User: The target is an ArsR family transcriptional regulator from Actinomycetes.

Target sequence: MELAVEVFGMLADATRVRIVLALRDAGELSVNHLADILDKQPAAVSQHLAKLRLARIVATRQEGQRVFYRLGNEHASRLVTDAIFQAEHSLGGTPRHHHAEAAGAEDSA

Starting nanobody, numbered sequentially along the chain: QLQLVESGGGLVQAGGSMRLSCAASRNVTSYIVGWHRQAPGKQRELVAKIYFVIPNYADSVKGRFTISRDNTKNTVYLQMNSLKVEDTAVYYCAARDAPSSWSYWGQGTQVTVSS

The predicted pose of the binder on its target:
Amino acid sequence: MELAVEVFGMLADATRVRIVLALRDAGELSVNHLADILDKQPAAVSQHLAKLRLARIVATRQEGQRVFYRLGNEHASRLVTDAIFQAEHSLGGTPRHHHAEAAGAEDSA
Amino acid sequence: QLQLVESGGGLVQAGGSMRLSCAASRNVTSYIVGWHRQAPGKQRELVAKIYFVIPNYADSVKGRFTISRDNTKNTVYLQMNSLKVEDTAVYYCAARDAPSSWSYWGQGTQVTVSS
């Protein structure tokens, strides 16, 4: 129970949610890549990554002097995705599904 | 080479809405794609950018503009709501690999907001 609360606590931050999504989609990124993507200073991003690492949400790989970050597993990204989906439904809108809109649109009679 | 073509610009009244499209000639999923604008006599400024699903906005447009993408169509969109006369500019689509400079530019589309 306490471990789950720790995970939710780490994910209750807009910057950390964005880090999780960036790593999900890119695979792995350095601090400088994340800083560029997020429009944040590298030092600020590094502090968020340290928190995510301590919570075991991200893992590191060293290549020479550089450190690359990746998600430790799929669970944090699933939680973030579900939270986004829940928020979109709570606003009373249908989430945009690019495939459904493209595949089902026939305007001619 | 990557080519970018903007569309959707035109004349709109203040308070109105407009959606710009940026069609890419090939897959841009791993690129940072951004919208820049240049008003007469001013320097070009970044308005919004997107990397995968991660958007960023200039403070002047936060809450009014939304950047999005459809990778199946190689297209990036800028939805502009609550338009102001100050939003009048030529809007350019651009793309880059992180951490490089903006390397690919469209020709631009004019957006004119009348009072």

Reply: All structures and binding effects here are computed by a model, not measured.

User: What happens with Y to I at position 51 and V to I at position 53, both in the binder's CDR2?

Reply: Y51 rests against the target's A26 and I37, and V53 against its L21. Predicted affinity falls sharply. No reliable binding pose emerges, and neither edit can be blamed alone.

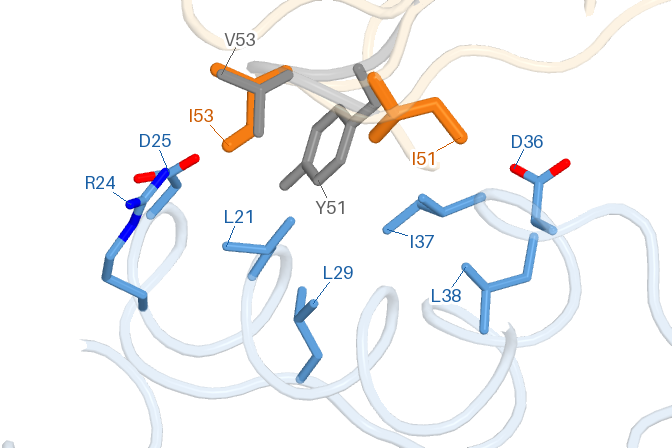
Edits to I51 and I53 overlaid on the earlier pose near target L21 and I37, with old side chains gray, new ones orange and target residues blue. The close-ups each come from a single predicted structure, whose polar contacts are dashed; the text counts only contacts that most of the models share.

User: What about P to D at position 99, in CDR3?

Reply: P99 lies against the target's H33. There is a large decrease in predicted affinity, and the binder cannot be placed with confidence. The added negative charge may be repelled by the target's nearby D36.

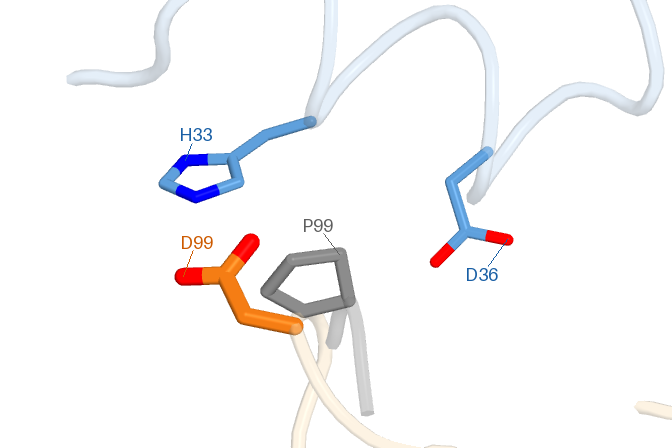
The edit to D99 overlaid on the earlier pose, with target H33 and D36.

User: And F to Y at position 52, in CDR2?

Reply: F52 covers the target's D25 and A26. Predicted affinity is essentially unchanged, so the starting design remains the current lead. Tyrosine keeps both contacts, suggesting room for its hydroxyl, though the pose shifts and binder N56 leaves target D39.

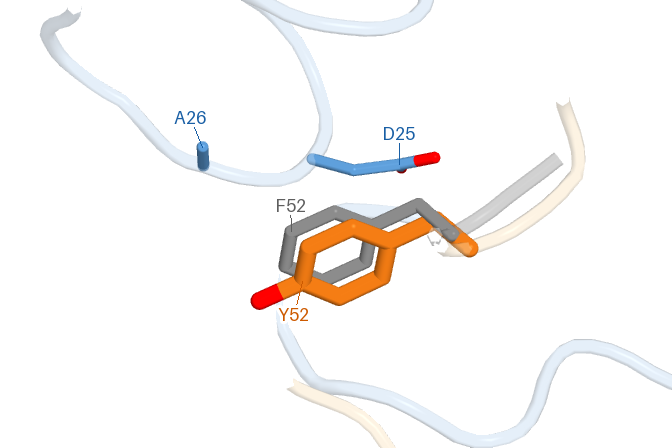
The edit to Y52, with target D25 and A26.

User: Suppose F to Y at position 52 comes with I to F at position 32, in CDR1?

Reply: Binder I32 only grazes target D36, while F52 meets target D25 and A26. Predicted affinity decreases, with no dependable pose. Since Y52 alone is tolerated, the bulkier F32 is the likelier cause.

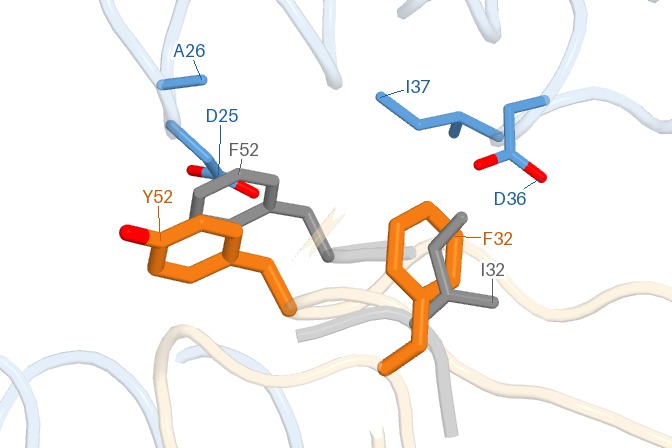
Edits to Y52 and F32, with target D25, A26, D36 and I37.

User: How does N to Y at position 56 fare?

Reply: This CDR2 asparagine hydrogen-bonds to the target's R18 and I37 backbone, and touches its D39. Predicted affinity falls steeply, leaving the pose uncertain. A large ring probably cannot reproduce the bonds of a compact amide.

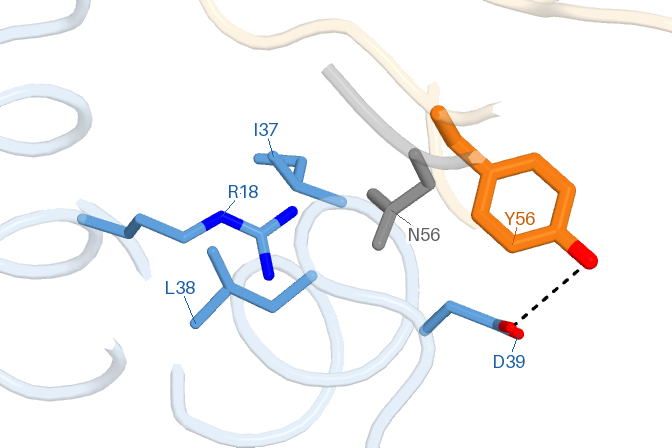
The edit to Y56, with target R18, I37 and D39.

User: What does V to K at position 53 do?

Reply: V53 makes a hydrophobic contact with the target's L21. Predicted affinity falls, and no trustworthy pose is found. A long, charged side chain is plausibly a poor partner for leucine.

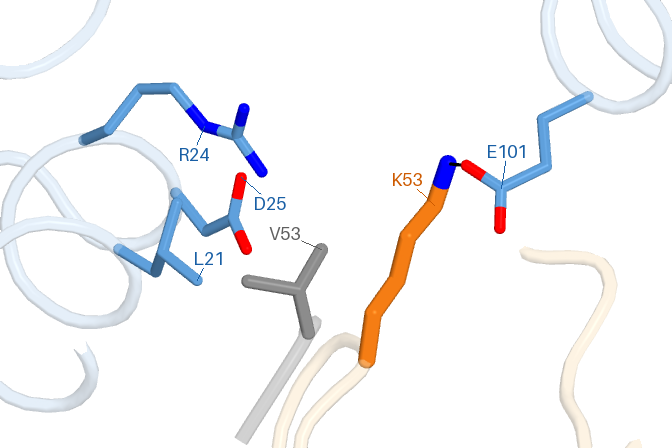
The edit to K53, with target L21, R24 and D25.

User: And V to A at position 53 with P to I at position 99?

Reply: The old residues touch the target's L21 and H33, respectively. Predicted affinity decreases greatly. The variant has no reliable pose to explain the loss, and either edit could be responsible.

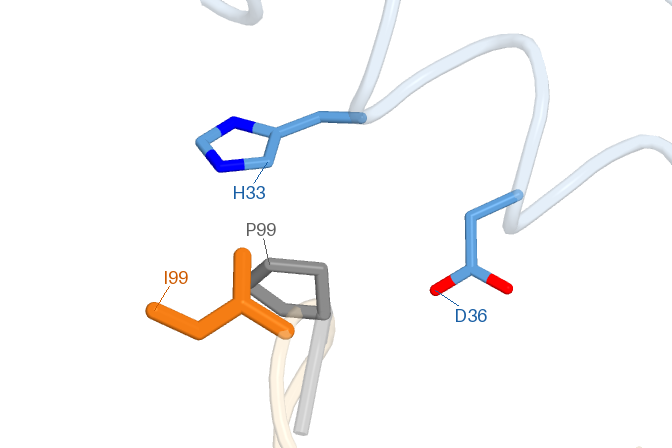
The edit to I99 overlaid on the earlier pose, with target H33 and D36.

User: What about P to W at position 55, in CDR2?

Reply: P55 hydrogen-bonds through its backbone to the target's R18. Predicted affinity holds about level, and the edit is not kept. Tryptophan retains that bond and reaches target G104, A105 and E106, but the pose moves and binder I54 loses target A22. These changes may offset each other.

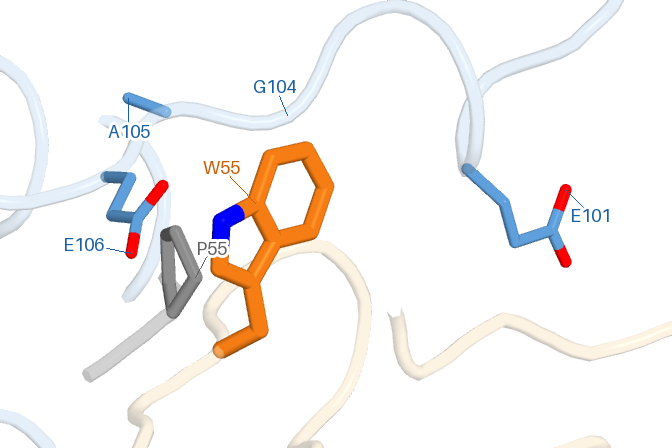
The edit to W55, with target G104, A105 and E106.

User: And V to W at position 53?

Reply: V53 sits against the target's L21. Predicted affinity falls a long way, with no convincing pose. Tryptophan is probably too large here, so being hydrophobic seems insufficient.

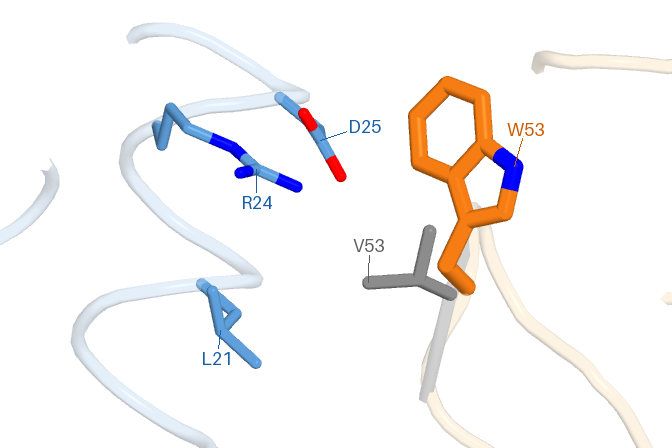
The edit to W53 overlaid on the earlier pose, with target L21, R24 and D25.

User: What follows from P to T at position 55?

Reply: Proline's contact is its backbone bond to the target's R18. Predicted affinity rises sharply, and this variant becomes the current lead. The bond persists in a shifted pose, while binder I54 loses target L21 and A22, so the contacts do not explain the gain. Removing proline may relax the loop, but tryptophan brings no such benefit, so side-chain size may matter too.

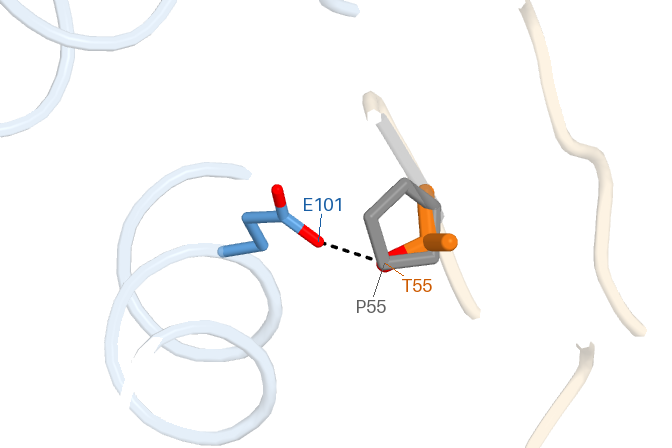
The edit to T55 near target E101, with the old binder overlaid on the new pose.

User: With T55 in place, what about R to N at position 96, in CDR3?

Reply: R96 forms a salt bridge with the target's D36. Predicted affinity barely moves, so R96 stays. Asparagine hydrogen-bonds to the same aspartate. Binder I32 gains target D36 and I37, and binder K49 settles against target D39, while F52 loses target A26. The new contacts may compensate for the missing charge.

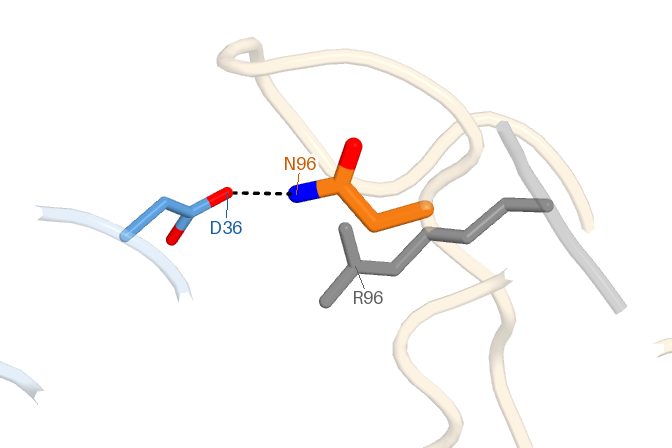
The edit to N96, with target D36.

User: How about F to L at position 52?

Reply: The ring of F52 lies over the target's D25 and A26. A steep fall in predicted affinity follows. Leucine touches both residues, but the pose shifts and binder Y51 loses target A26. Given that tyrosine is tolerated, a flat aromatic ring may help seat this loop.

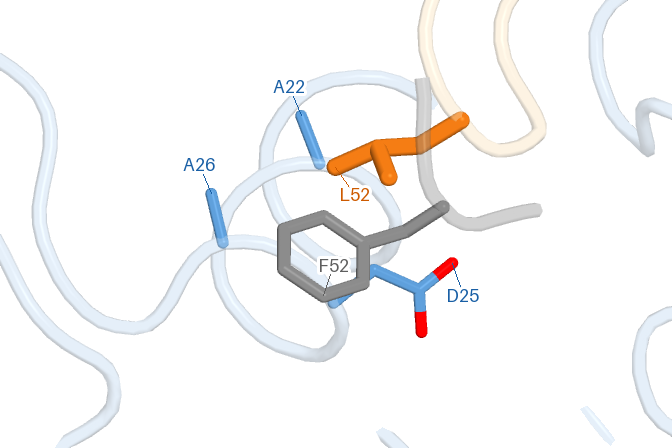
The edit to L52, with target A22, D25 and A26.

User: And Y to F at position 57, in CDR2?

Reply: Y57 has no consistent target contact in the current lead. Predicted affinity stays much the same, and tyrosine is retained. Phenylalanine touches target G104 and binder I54 regains target A22, apparently to little effect.

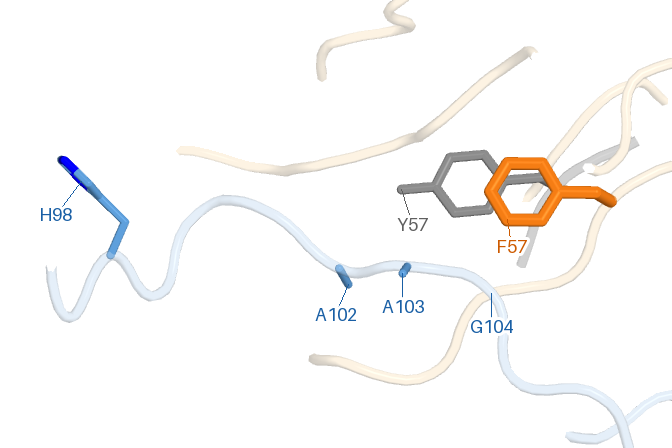
The edit to F57, with target A102, A103 and G104.

User: What does P to N at position 99 do?

Reply: P99 leans on the target's H33. Predicted affinity increases, making this the current lead. N99 hydrogen-bonds to the backbone of target N32, and both touches target D36 and bonds to it through its own backbone. The pose shifts, and binder I54 recovers target A22. A neutral amide seems to suit this polar patch, unlike the similarly sized but charged aspartate.

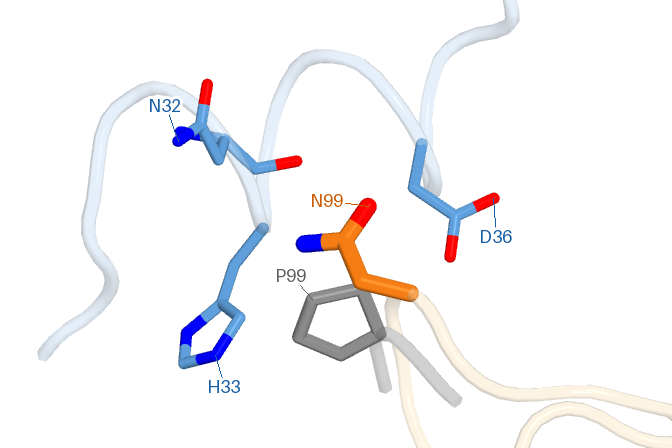
The edit to N99, with target N32, H33 and D36.

User: From there, what about N to H at position 99?

Reply: N99 bonds to the target's N32 and D36. Predicted affinity decreases. Histidine merely rests against target H33, so the lost hydrogen bonds are the likely cost.

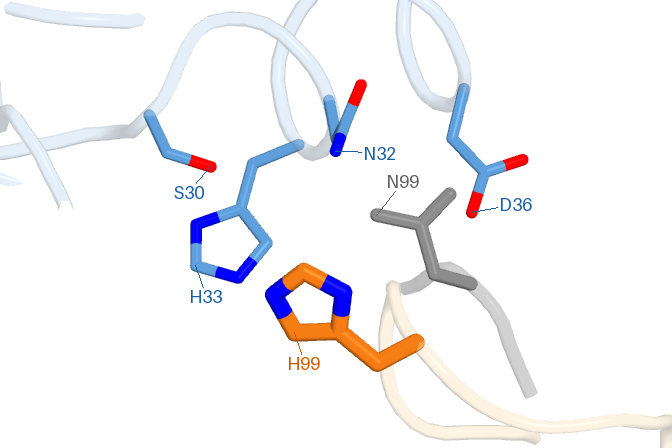
The edit to H99, with target N32, H33 and D36.

User: And F to K at position 52 together with N to H at position 99?

Reply: F52 covers target D25 and A26, and N99 bonds to target N32 and D36. Predicted affinity falls heavily. In the shifted pose, K52 keeps only D25, while H99 touches target N32 and H33 and retains the backbone bond to D36. Binder K49 also presses against target D39. The fall exceeds that for H99 alone, suggesting that losing the aromatic ring adds to the damage.

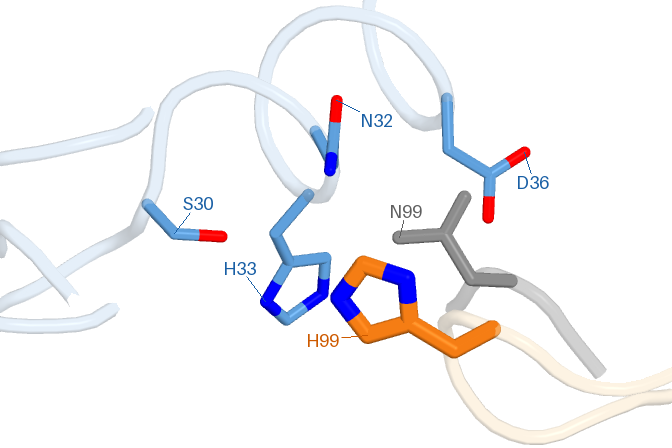
The edit to H99, with target S30, N32, H33 and D36.

User: What happens with I to V at position 54 and A to L at position 98?

Reply: I54 in CDR2 contacts the target's R18, A22 and I37, and A98 in CDR3 touches its H33. Predicted affinity rises, and both edits join the current lead. The pose adjusts, with valine keeping the same partners and leucine reaching target I37 as well as H33. That added hydrophobic contact may help, but neither edit is tested alone.

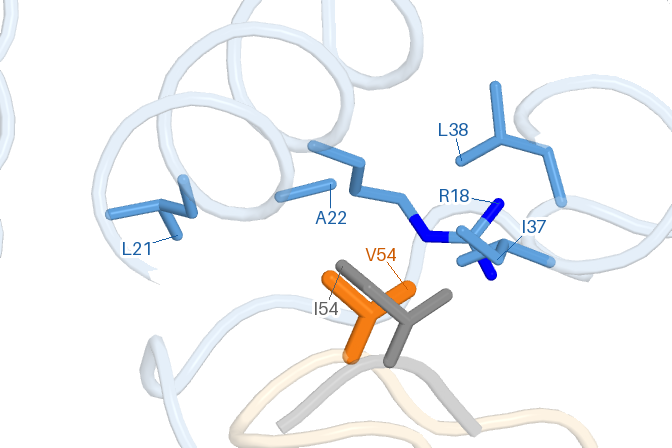
The edit to V54, with target R18, A22 and I37.

User: How does T to S at position 55 compare?

Reply: T55 bonds through its backbone to the target's R18. There is no appreciable change in predicted affinity, and threonine stays. Serine makes the same bond, so threonine's methyl group appears dispensable.

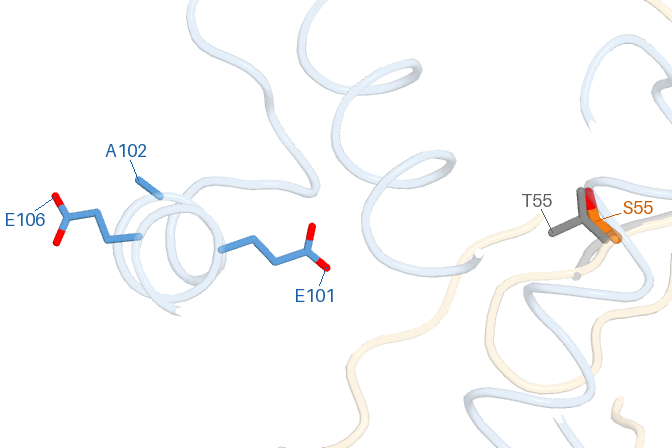
The edit to S55, with target E101, A102 and E106.

User: And L to E at position 98?

Reply: L98 nestles against the target's H33 and I37. Predicted affinity decreases sharply. Glutamate keeps only H33, the pose shifts, and binder N99 loses its hydrogen bonds to target N32 and D36. New contacts from binder I32 to target I37 and binder Y51 to target L29 do not make up for this. An acid probably fits poorly beside the target's hydrophobic I37 and acidic D36.

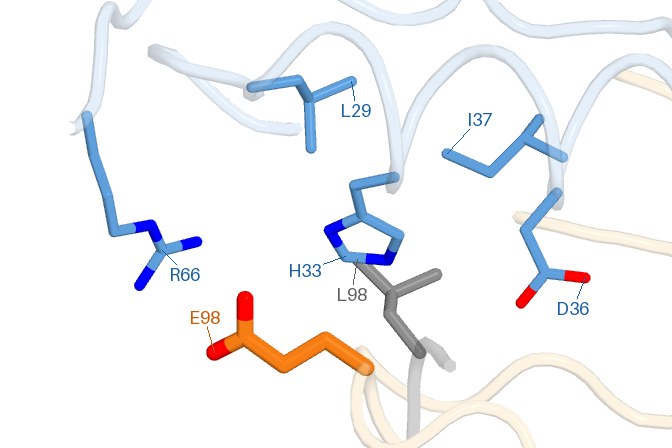
The edit to E98, with target H33, D36 and I37.

User: Which design comes out best, and what does this target want?

Reply: The best carries V54, T55, L98 and N99, a combination with a large increase in predicted affinity over the start.

Final sequence: QLQLVESGGGLVQAGGSMRLSCAASRNVTSYIVGWHRQAPGKQRELVAKIYFVVTNYADSVKGRFTISRDNTKNTVYLQMNSLKVEDTAVYYCAARDLNSSWSYWGQGTQVTVSS

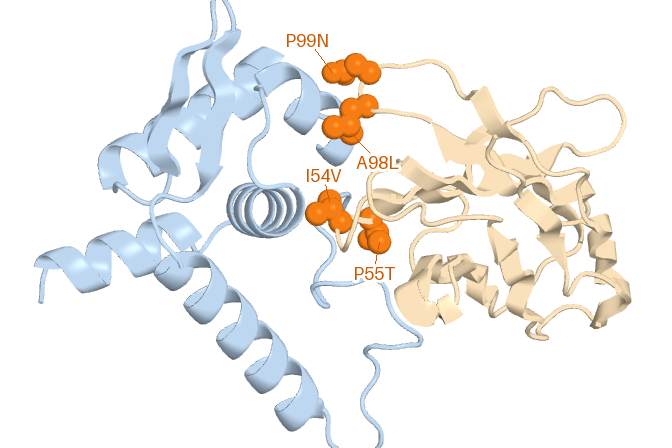
The final complex, with the target pale blue, the binder pale orange and side chains that differ from the start as orange spheres.

The predictions favor a CDR2 that lays hydrophobic side chains on the target's helices: Y51 against target A26 and I37, an aromatic ring at 52 over target D25 and A26, a compact valine at 53 on target L21, and a branched aliphatic residue at 54. They prefer small, polar threonine or serine at 55, and asparagine at 56 to bond with the target's R18 and I37 backbone.

Binder K49 pairs with target D36 and D39, though it is never varied, and position 96 can serve D36 with either a salt bridge or a hydrogen bond. Further along CDR3, the favored pairing is hydrophobic leucine at 98 with hydrogen-bonding asparagine at 99.

The predictions argue against acids at 98 or 99, histidine at 99, leucine or lysine at 52, bulky or charged residues at 53, tyrosine at 56, and probably phenylalanine at 32.